# Mutating a nanobody against a dinitrogenase iron-molybdenum cofactor biosynthesis domain

Our target is a bacterial dinitrogenase iron-molybdenum cofactor biosynthesis domain-containing protein.

Target sequence: MKNELKKRIQLAIACEGEQIPRKHFGDCPQFRVYELYEDGEYRLMETIDNTSPEEERHADPKKLKGVTSLLPGCEAVVSGLLSPNFMRMRDTKPIQPVVSQGSTVDEALAALGESFDELFTLIDARRRGERPAVIMNI

Starting nanobody, numbered sequentially along the chain: QVQLQESGGGLVQAGGSLRLSCAASGYTFSIYIMGWYRQAPGKEREFVAAINKDGYPQYADSVKGRFTISRDNAKNTVYLQMNSLKPEDTAVYYCAAFGYDDDDDDYWGQGTQVTVSS

Backbone model:
């Protein structure tokens, strides 16, 4: 096997089991953290329970800070529903928000693999300190 | 603190246009994300459009190409120009303001009714 470096992205999918509910990312009970490669392959790294104390503040902008602190190293967050906190994330964080039209984690991963180049372009800009005014749809 | 007041709602025939306005009272809030949401009877409130402090808009797919959001920071006002209206656009439309600071609250207007008849 050639000793080549692949482009890769660490991302989180806000989910409930195998499903991506139509909920804001901070309201989902779990995050699945994946490493996604440019050839569309992926690896599950971790599943994180969303047991944040900010549950009593569901409409509170502090929910963005609480949830992102659970996801160190993630460069994108995927959920089934656009939220005000996704708009804040787009504008202020080195994390790319993504909205999935697919209702399952498998559908989202397939779509992310197919759109890897677009996603990587947005993430690469954020690595350089830019904040593209884009919420990606898959 | 920010108070938001919507205006410009009403009854319009399908294919028609309306312009909604949302005025903030008391303060300039040029650093807020300004948005429009709507709620039809028996449905959950849904996102319509938003515009950030730099003027970049975001639209729901169902309104893209028909609705235009804009802001006038000198008048502390956000607008929603609604063209090619359809009966499914019938809803109460709410103005919203979203601050960027962790301690900022979200602010919501009282809503204005838009009714699109066939």
């Amino acid at each position: 096997m050639k000793n080549e470096l692949k482009k890769r992205i660490q991302l989180a999918i806000a989910c409930e089991g195998e499903q991506i509910p139509r909920k804001h990312f901070g309201d989902c009970p779990q995050f699945r953290v994946y490493e996604l490669y440019e050839d569309g392959e992926y690896r599950l790294m971790e599943t994180i329970d969303n047991t944040s104390p900010e549950e009593e503040r569901h409409a509170d902008p502090k929910k963005l800070k609480g949830v992102t602190s659970l996801l160190p190293g993630c460069e994108a967050v995927v959920s089934g529903l656009l939220s005000p906190n996704f708009m804040r994330m787009r504008d202020t964080k080195p994390i790319q928000p993504v909205v999935s039209q697919g209702s399952t984690v498998d559908e989202a991963l397939a779509a992310l693999g197919e759109s890897f180049d677009e996603l990587f372009t947005l993430i690469d800009a954020r690595r350089r300190g830019e904040r593209p005014a884009v919420i990606m749809n898959i | 603190q920010v108070q938001l007041q919507e205006s410009g709602g009403g009854l319009v025939q399908a294919g028609g246009s309306l312009r909604l306005s949302c005025a903030a009272s008391g303060y300039t809030f040029s650093i807020y994300i300004m948005g429009w949401y709507r709620q039809a009877p028996g449905k959950e409130r849904e996102f319509v459009a938003a515009i950030n402090k730099d003027g970049y808009p975001q639209y729901a797919d169902s309104v893209k190409g028909r609705f235009t959001i804009s802001r006038d920071n000198a008048k502390n006002t956000v607008y929603l120009q609604m063209n090619s209206l359809k009966p499914e656009d019938t809803a109460v439309y709410y103005c919203a303001a979203f601050g960027y600071d962790d301690d900022d609250d979200d602010y919501w207007g009282q809503g204005t009714q838009v009714t699109v008849s066939s």

Every structure and outcome we look at is computed, and none is measured.

## F98M

We begin in the binder's CDR3, where F98 rests against P84 on a target helix. The first mutant replaces it with methionine. The result is a large predicted loss, with no reliable binding pose. A flat aromatic ring stacks well on proline, and a flexible methionine probably makes a poor substitute.

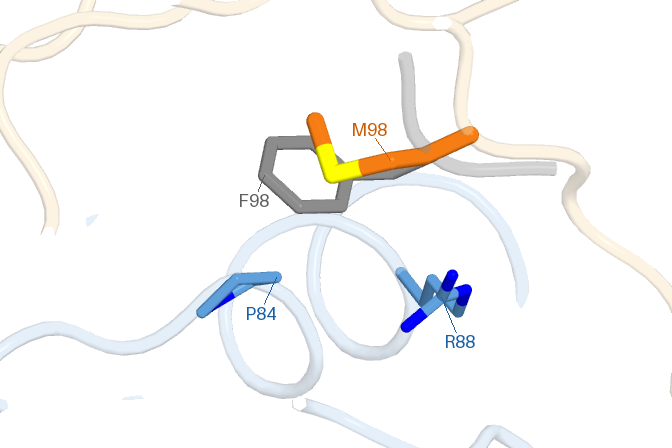
F98M near target P84 and R88, with the old side chain in gray, the new one in orange and target residues in blue. Only one of the repeated predictions is pictured each time, with dashes for its possible hydrogen bonds; the text goes by what most predictions agree on, which may be fewer bonds.

## F98I/D104M

Now F98 gives up its contact with target P84 to isoleucine, while binder D104, which only grazes target P61, becomes methionine. This pair is predicted to destabilize the complex severely, and no convincing pose emerges. We cannot divide the blame, although losing the ring again fits the previous result.

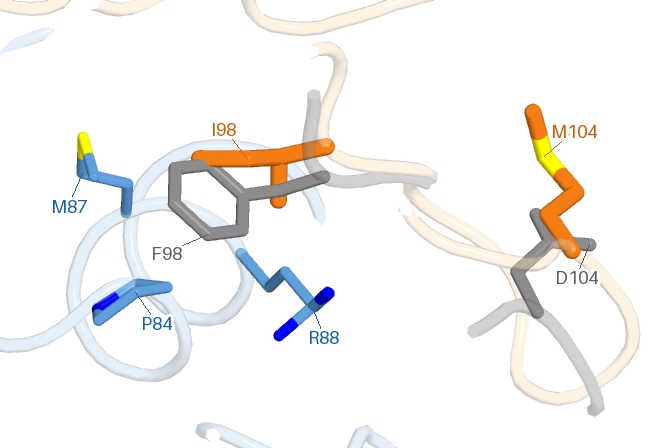
F98I/D104M with target P84, M87 and R88.

## Y56F/G99Y

Binder Y56, in CDR2, lies against A133 in a target loop, and G99, in CDR3, hydrogen bonds through its backbone to target R88. This mutant removes a hydroxyl from the first and adds a ring to the second. Predicted binding is greatly reduced, and the nanobody cannot be placed with confidence. Crowding where glycine approaches the target is plausible, but the missing hydroxyl could matter too.

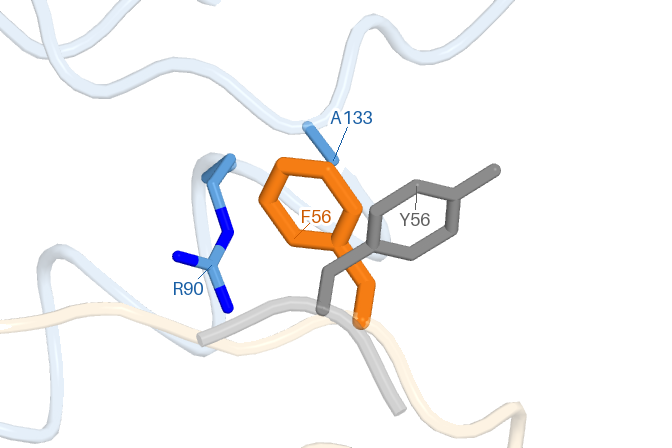
Y56F with target R90 and A133.

## D106G

Further along CDR3, binder D106 forms a salt bridge with target R88. Changing it to glycine is predicted to weaken binding sharply. No dependable pose remains, presumably because the charge pair is gone, and perhaps also because glycine loosens the loop.

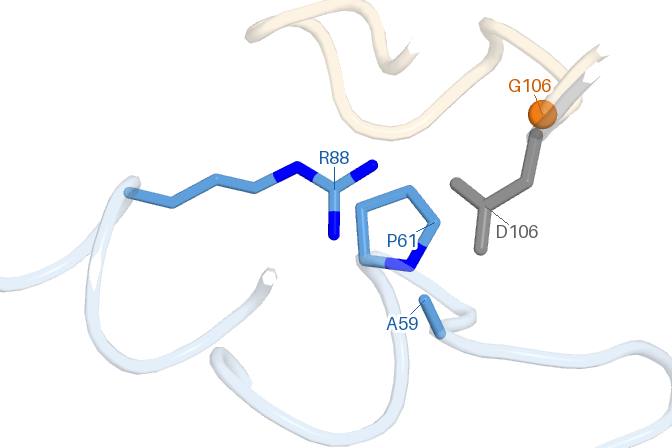
D106G with target A59, P61 and R88.

## N52Q

Back in CDR2, binder N52 hydrogen bonds to D91 on the target helix. Glutamine keeps the amide and adds one carbon. That small step brings a large predicted loss and leaves the binding mode uncertain. A neutral amide may need just the right reach to make this bond.

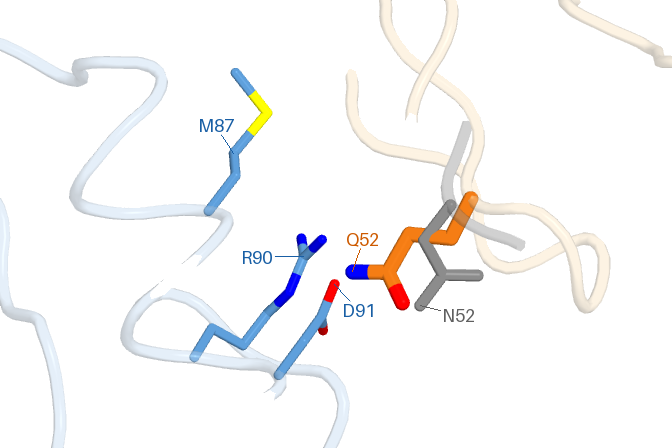
N52Q laid onto the earlier design's pose, with target M87, R90 and D91.

## Y56R

Here the binder's Y56, the neighbor of target A133, becomes arginine. Predicted binding is much reduced, with no trustworthy pose. A charged, flexible chain probably covers alanine less well than a ring does, and the target's nearby arginines may repel it.

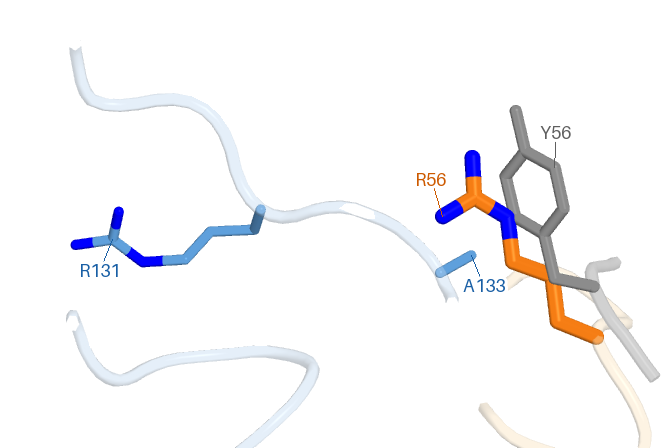
Y56R with target R131 and A133.

## N52R/Q58N

Next we have two CDR2 mutations. N52, the hydrogen-bond partner of target D91, becomes arginine, and Q58, which lies against target L82 and I135, shortens to asparagine. Together they are predicted to stabilize the complex, and this mutant becomes the best design so far.

Binder R52 forms a salt bridge with D91 and leans on target R90, while binder N58 trades the old packing for a hydrogen bond to R90. Notice that two positive charges now sit close together. The bridge and the new hydrogen bond seem to outweigh that cost, though neither mutation can be credited alone. We carry both forward.

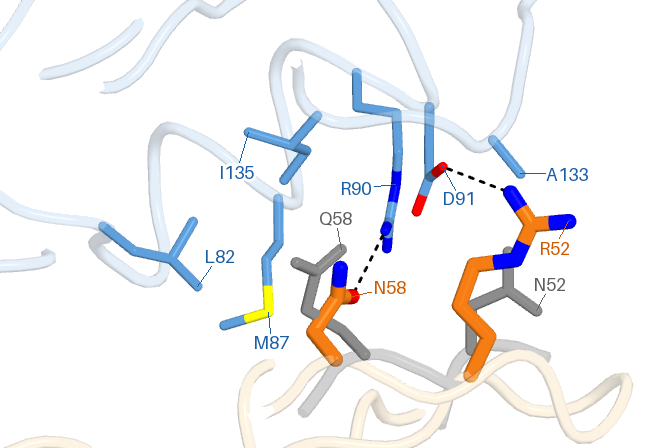
N52R/Q58N with target L82, M87, R90, D91, A133 and I135.

## Y56M

On this new background, binder Y56 still touches target A133, and we try methionine. The mutant is predicted to weaken binding greatly, and it finds no credible pose. Methionine is uncharged, so repulsion cannot be the whole story at this position. The shape of tyrosine may be what counts.

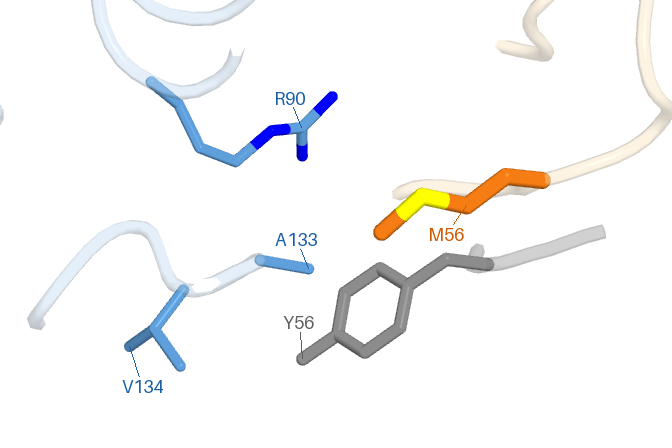
Y56M with target R90, A133 and V134.

## R52S/Y56E

Serine now replaces binder R52, which bridges to target D91 and contacts R90, and glutamate replaces Y56 beside target A133. We get a large predicted loss and an unresolved pose. Serine cannot form the salt bridge and glutamate offers no ring, so either could be responsible.

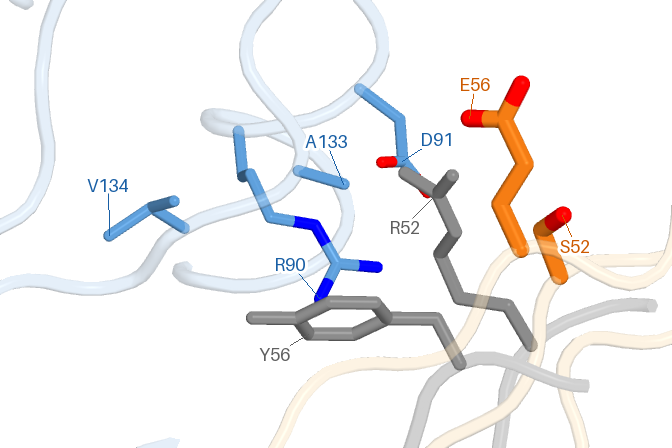
R52S/Y56E with target R90, D91, A133 and V134.

## D106Y

We return to binder D106, the salt-bridge partner of target R88, and put in tyrosine. Predicted binding is reduced relative to the best design so far.

The ring does find company: it contacts target A59, P61, P84 and R88 and hydrogen bonds to N85, while binder F47 picks up target M87. But the bridge to R88 is gone, as are binder Y100's packing on R88 and binder D102's salt bridge to target K65. The added surface apparently does not pay for these losses.

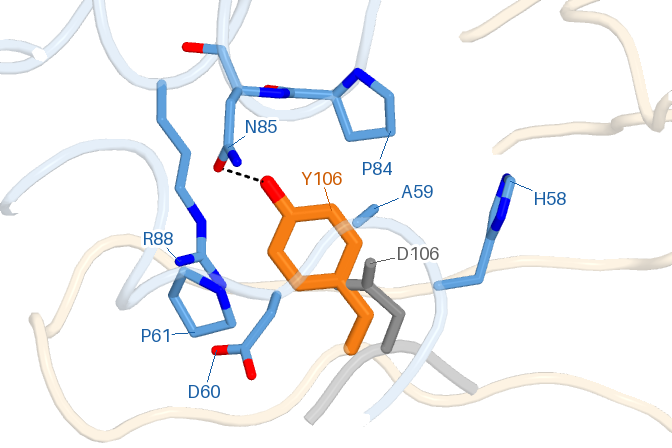
D106Y with target H58, A59, D60, P61, P84, N85 and R88.

## Y56L

Leucine is next in place of binder Y56, against target A133. It is predicted to destabilize the complex considerably.

The nanobody shifts, and L56 only brushes target R90 and A133. Binder Y32 gains a hydrogen bond to target D91, and binder D102 packs against target L64 and bonds to its backbone. Meanwhile binder R52 loses its packing on R90, and Y100 loses its packing on target R88 and its hydrogen bond to D91. This suggests that tyrosine 56 helps set the position of the whole binder.

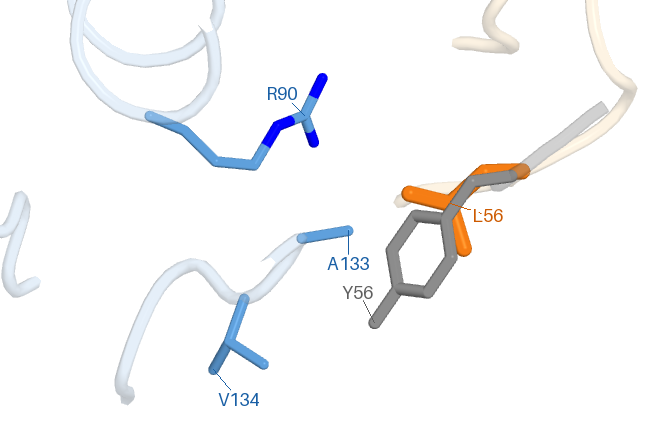
Y56L with target R90, A133 and V134.

## I33V

In CDR1, binder I33 sits against M87 on the target helix. Valine is one carbon smaller. The mutation is predicted to strengthen binding, so it joins N52R/Q58N in the best design so far.

V33 itself hardly reaches target M87 and R90, but the pose moves. Binder F98 now packs on target M87 and R88, and framework residue Y37 hydrogen bonds to the backbone of target L82. In exchange, binder Y100 gives up its packing on R88 and a hydrogen bond to target D91, and binder D102 loses its salt bridge to target K65. The smaller side chain may let the helix settle more snugly against F98.

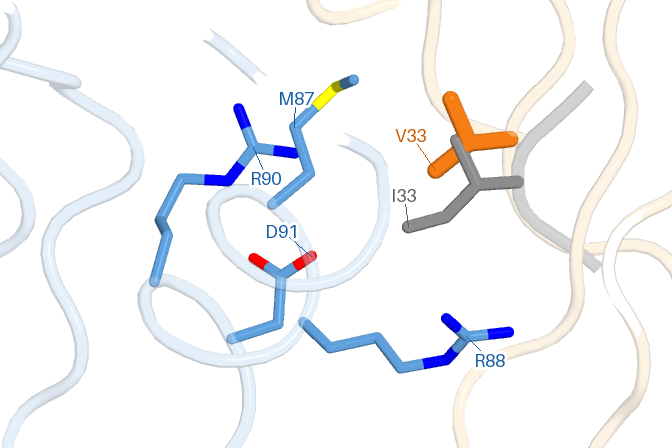
I33V with target M87, R88, R90 and D91.

## R52E/D102E

This mutant reverses the charge of binder R52, beside target R90 and D91. It also lengthens CDR3 residue D102, which now touches target L64, hydrogen bonds to the backbone of K65 and forms a salt bridge with K93. The predicted loss is large, and no pose is convincing. Glutamate 52 would likely repel D91, but the longer acid at 102 might also upset a close fit.

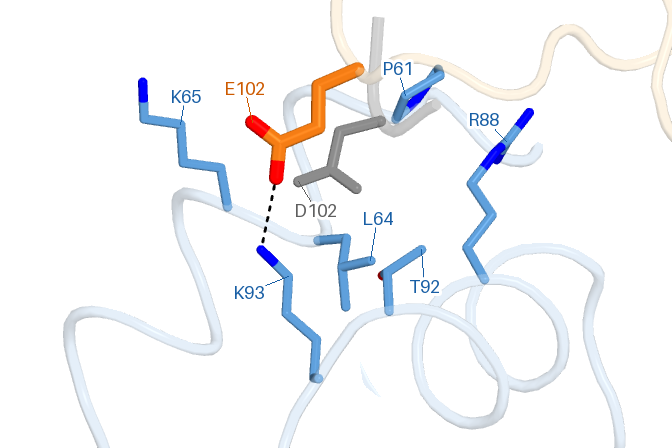
D102E with target P61, L64, K65, R88, T92 and K93.

## G99R/D103I

Binder G99, whose backbone bonds to target R88, becomes arginine, and D103, which skims target K63, becomes isoleucine. Predicted binding is drastically reduced, with no settled placement. Arginine would bring bulk and like charge toward R88, a reasonable suspect, although we never see it alone.

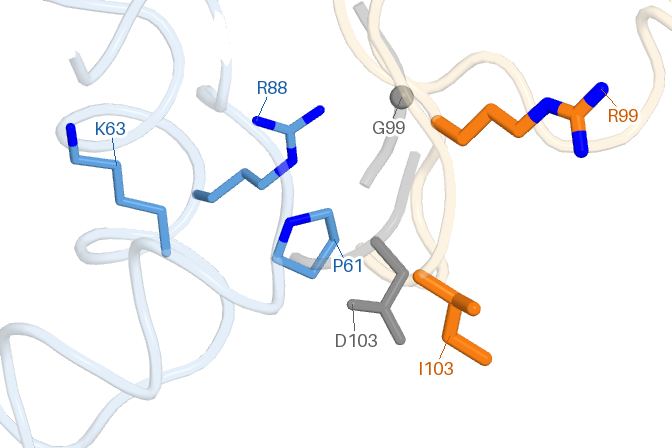
G99R/D103I with target P61, K63 and R88.

## G99W/D105Y

Two aromatic rings enter CDR3: tryptophan at G99, the backbone partner of target R88, and tyrosine at D105, which is only in faint contact with R88. They are predicted to destabilize the complex heavily, leaving no reliable pose. Each mutant that enlarges position 99 fares this way, which suggests tight space or a backbone shape that needs glycine. Each also carries a second mutation, so the case remains open.

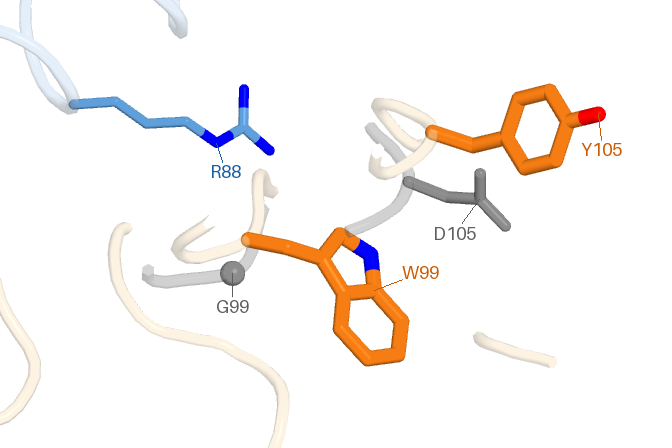
G99W/D105Y laid onto the earlier design's pose, with target R88.

## Y56R

We revisit arginine at binder position 56, now with I33V/N52R/Q58N in place and the tyrosine still against target A133. Again the predicted loss is large and the pose is undetermined. The rearranged interface seems to depend on tyrosine just as the original did.

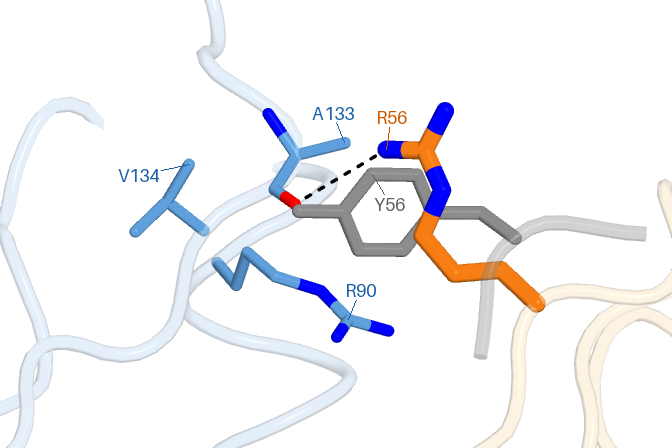
Y56R with target R90, A133 and V134.

## D106Y

In the best design so far, binder D106 both bridges to target R88 and touches P84. Substituting tyrosine on this background is predicted to weaken binding greatly.

Y106 contacts target A59, P84 and R88 and hydrogen bonds to the backbone of P84. Binder Y37 gains packing on P84, binder F47 reaches target M87, and binder D105 forms a salt bridge with target R57. However, the bridge from 106 disappears, along with hydrogen bonds from binder Y37 and Y100 to the backbones of target L82 and D91. As with glycine, the missing charge beside R88 is a likely cause.

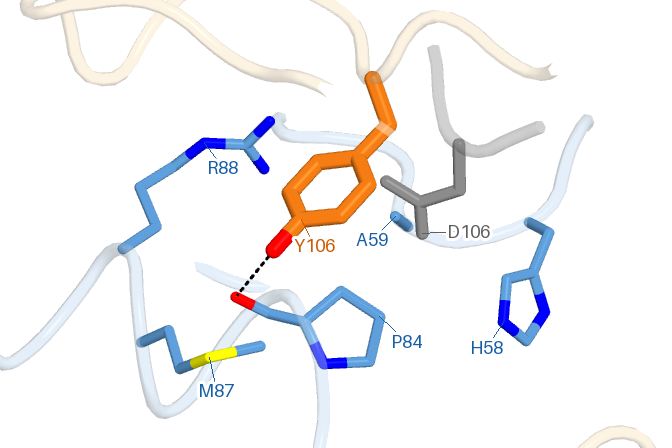
D106Y with target H58, A59, P84, M87 and R88.

## The final design: I33V/N52R/Q58N

The best design overall carries I33V/N52R/Q58N. Its predicted binding is greatly improved over the start, and its interface is modelled with confidence.

Final sequence: QVQLQESGGGLVQAGGSLRLSCAASGYTFSIYVMGWYRQAPGKEREFVAAIRKDGYPNYADSVKGRFTISRDNAKNTVYLQMNSLKPEDTAVYYCAAFGYDDDDDDYWGQGTQVTVSS

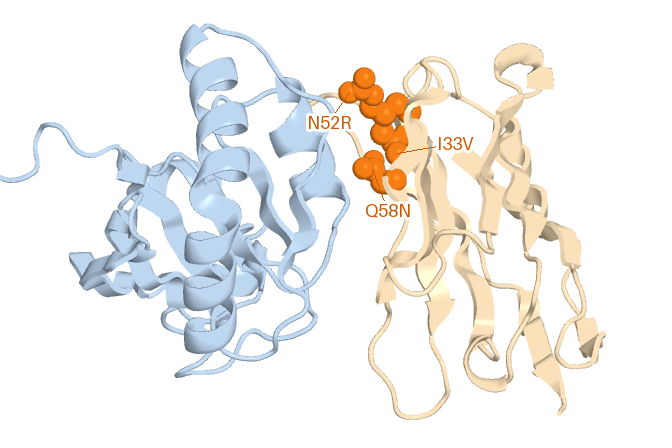
The whole final complex, with the target in pale blue, the binder in pale orange and the side chains that differ from the start as orange spheres.

## What this target wants from a binder

So what do the predictions favor? The interface centers on the target's helical stretch from P84 to T92. Its P84, M87 and R88 suit an aromatic ring at binder position 98, with a small valine at 33 apparently leaving room. R88 also favors an acid at binder 106 and hydrogen bonds to the binder backbone at G99, D101 and D104. For target D91 and R90, the favored combination is arginine at 52 and asparagine at 58.

Around that center, binder Y56 covers target A133, and no replacement we try is tolerated, although phenylalanine is never tested alone. Binder D102 pairs with target K93, and Y100 lies on target D91 and T92. Binder Y37 and F47 meet target L82, and binder A50 meets M87. These last four positions are never mutated, so their importance is inferred from contacts only.

The predictions argue against removing the ring at 98, the tyrosine at 56 or the charge at 106, even when the substitute makes more contacts. They also disfavor glutamine at 52 and, less certainly, serine or glutamate there and bulky side chains at 99.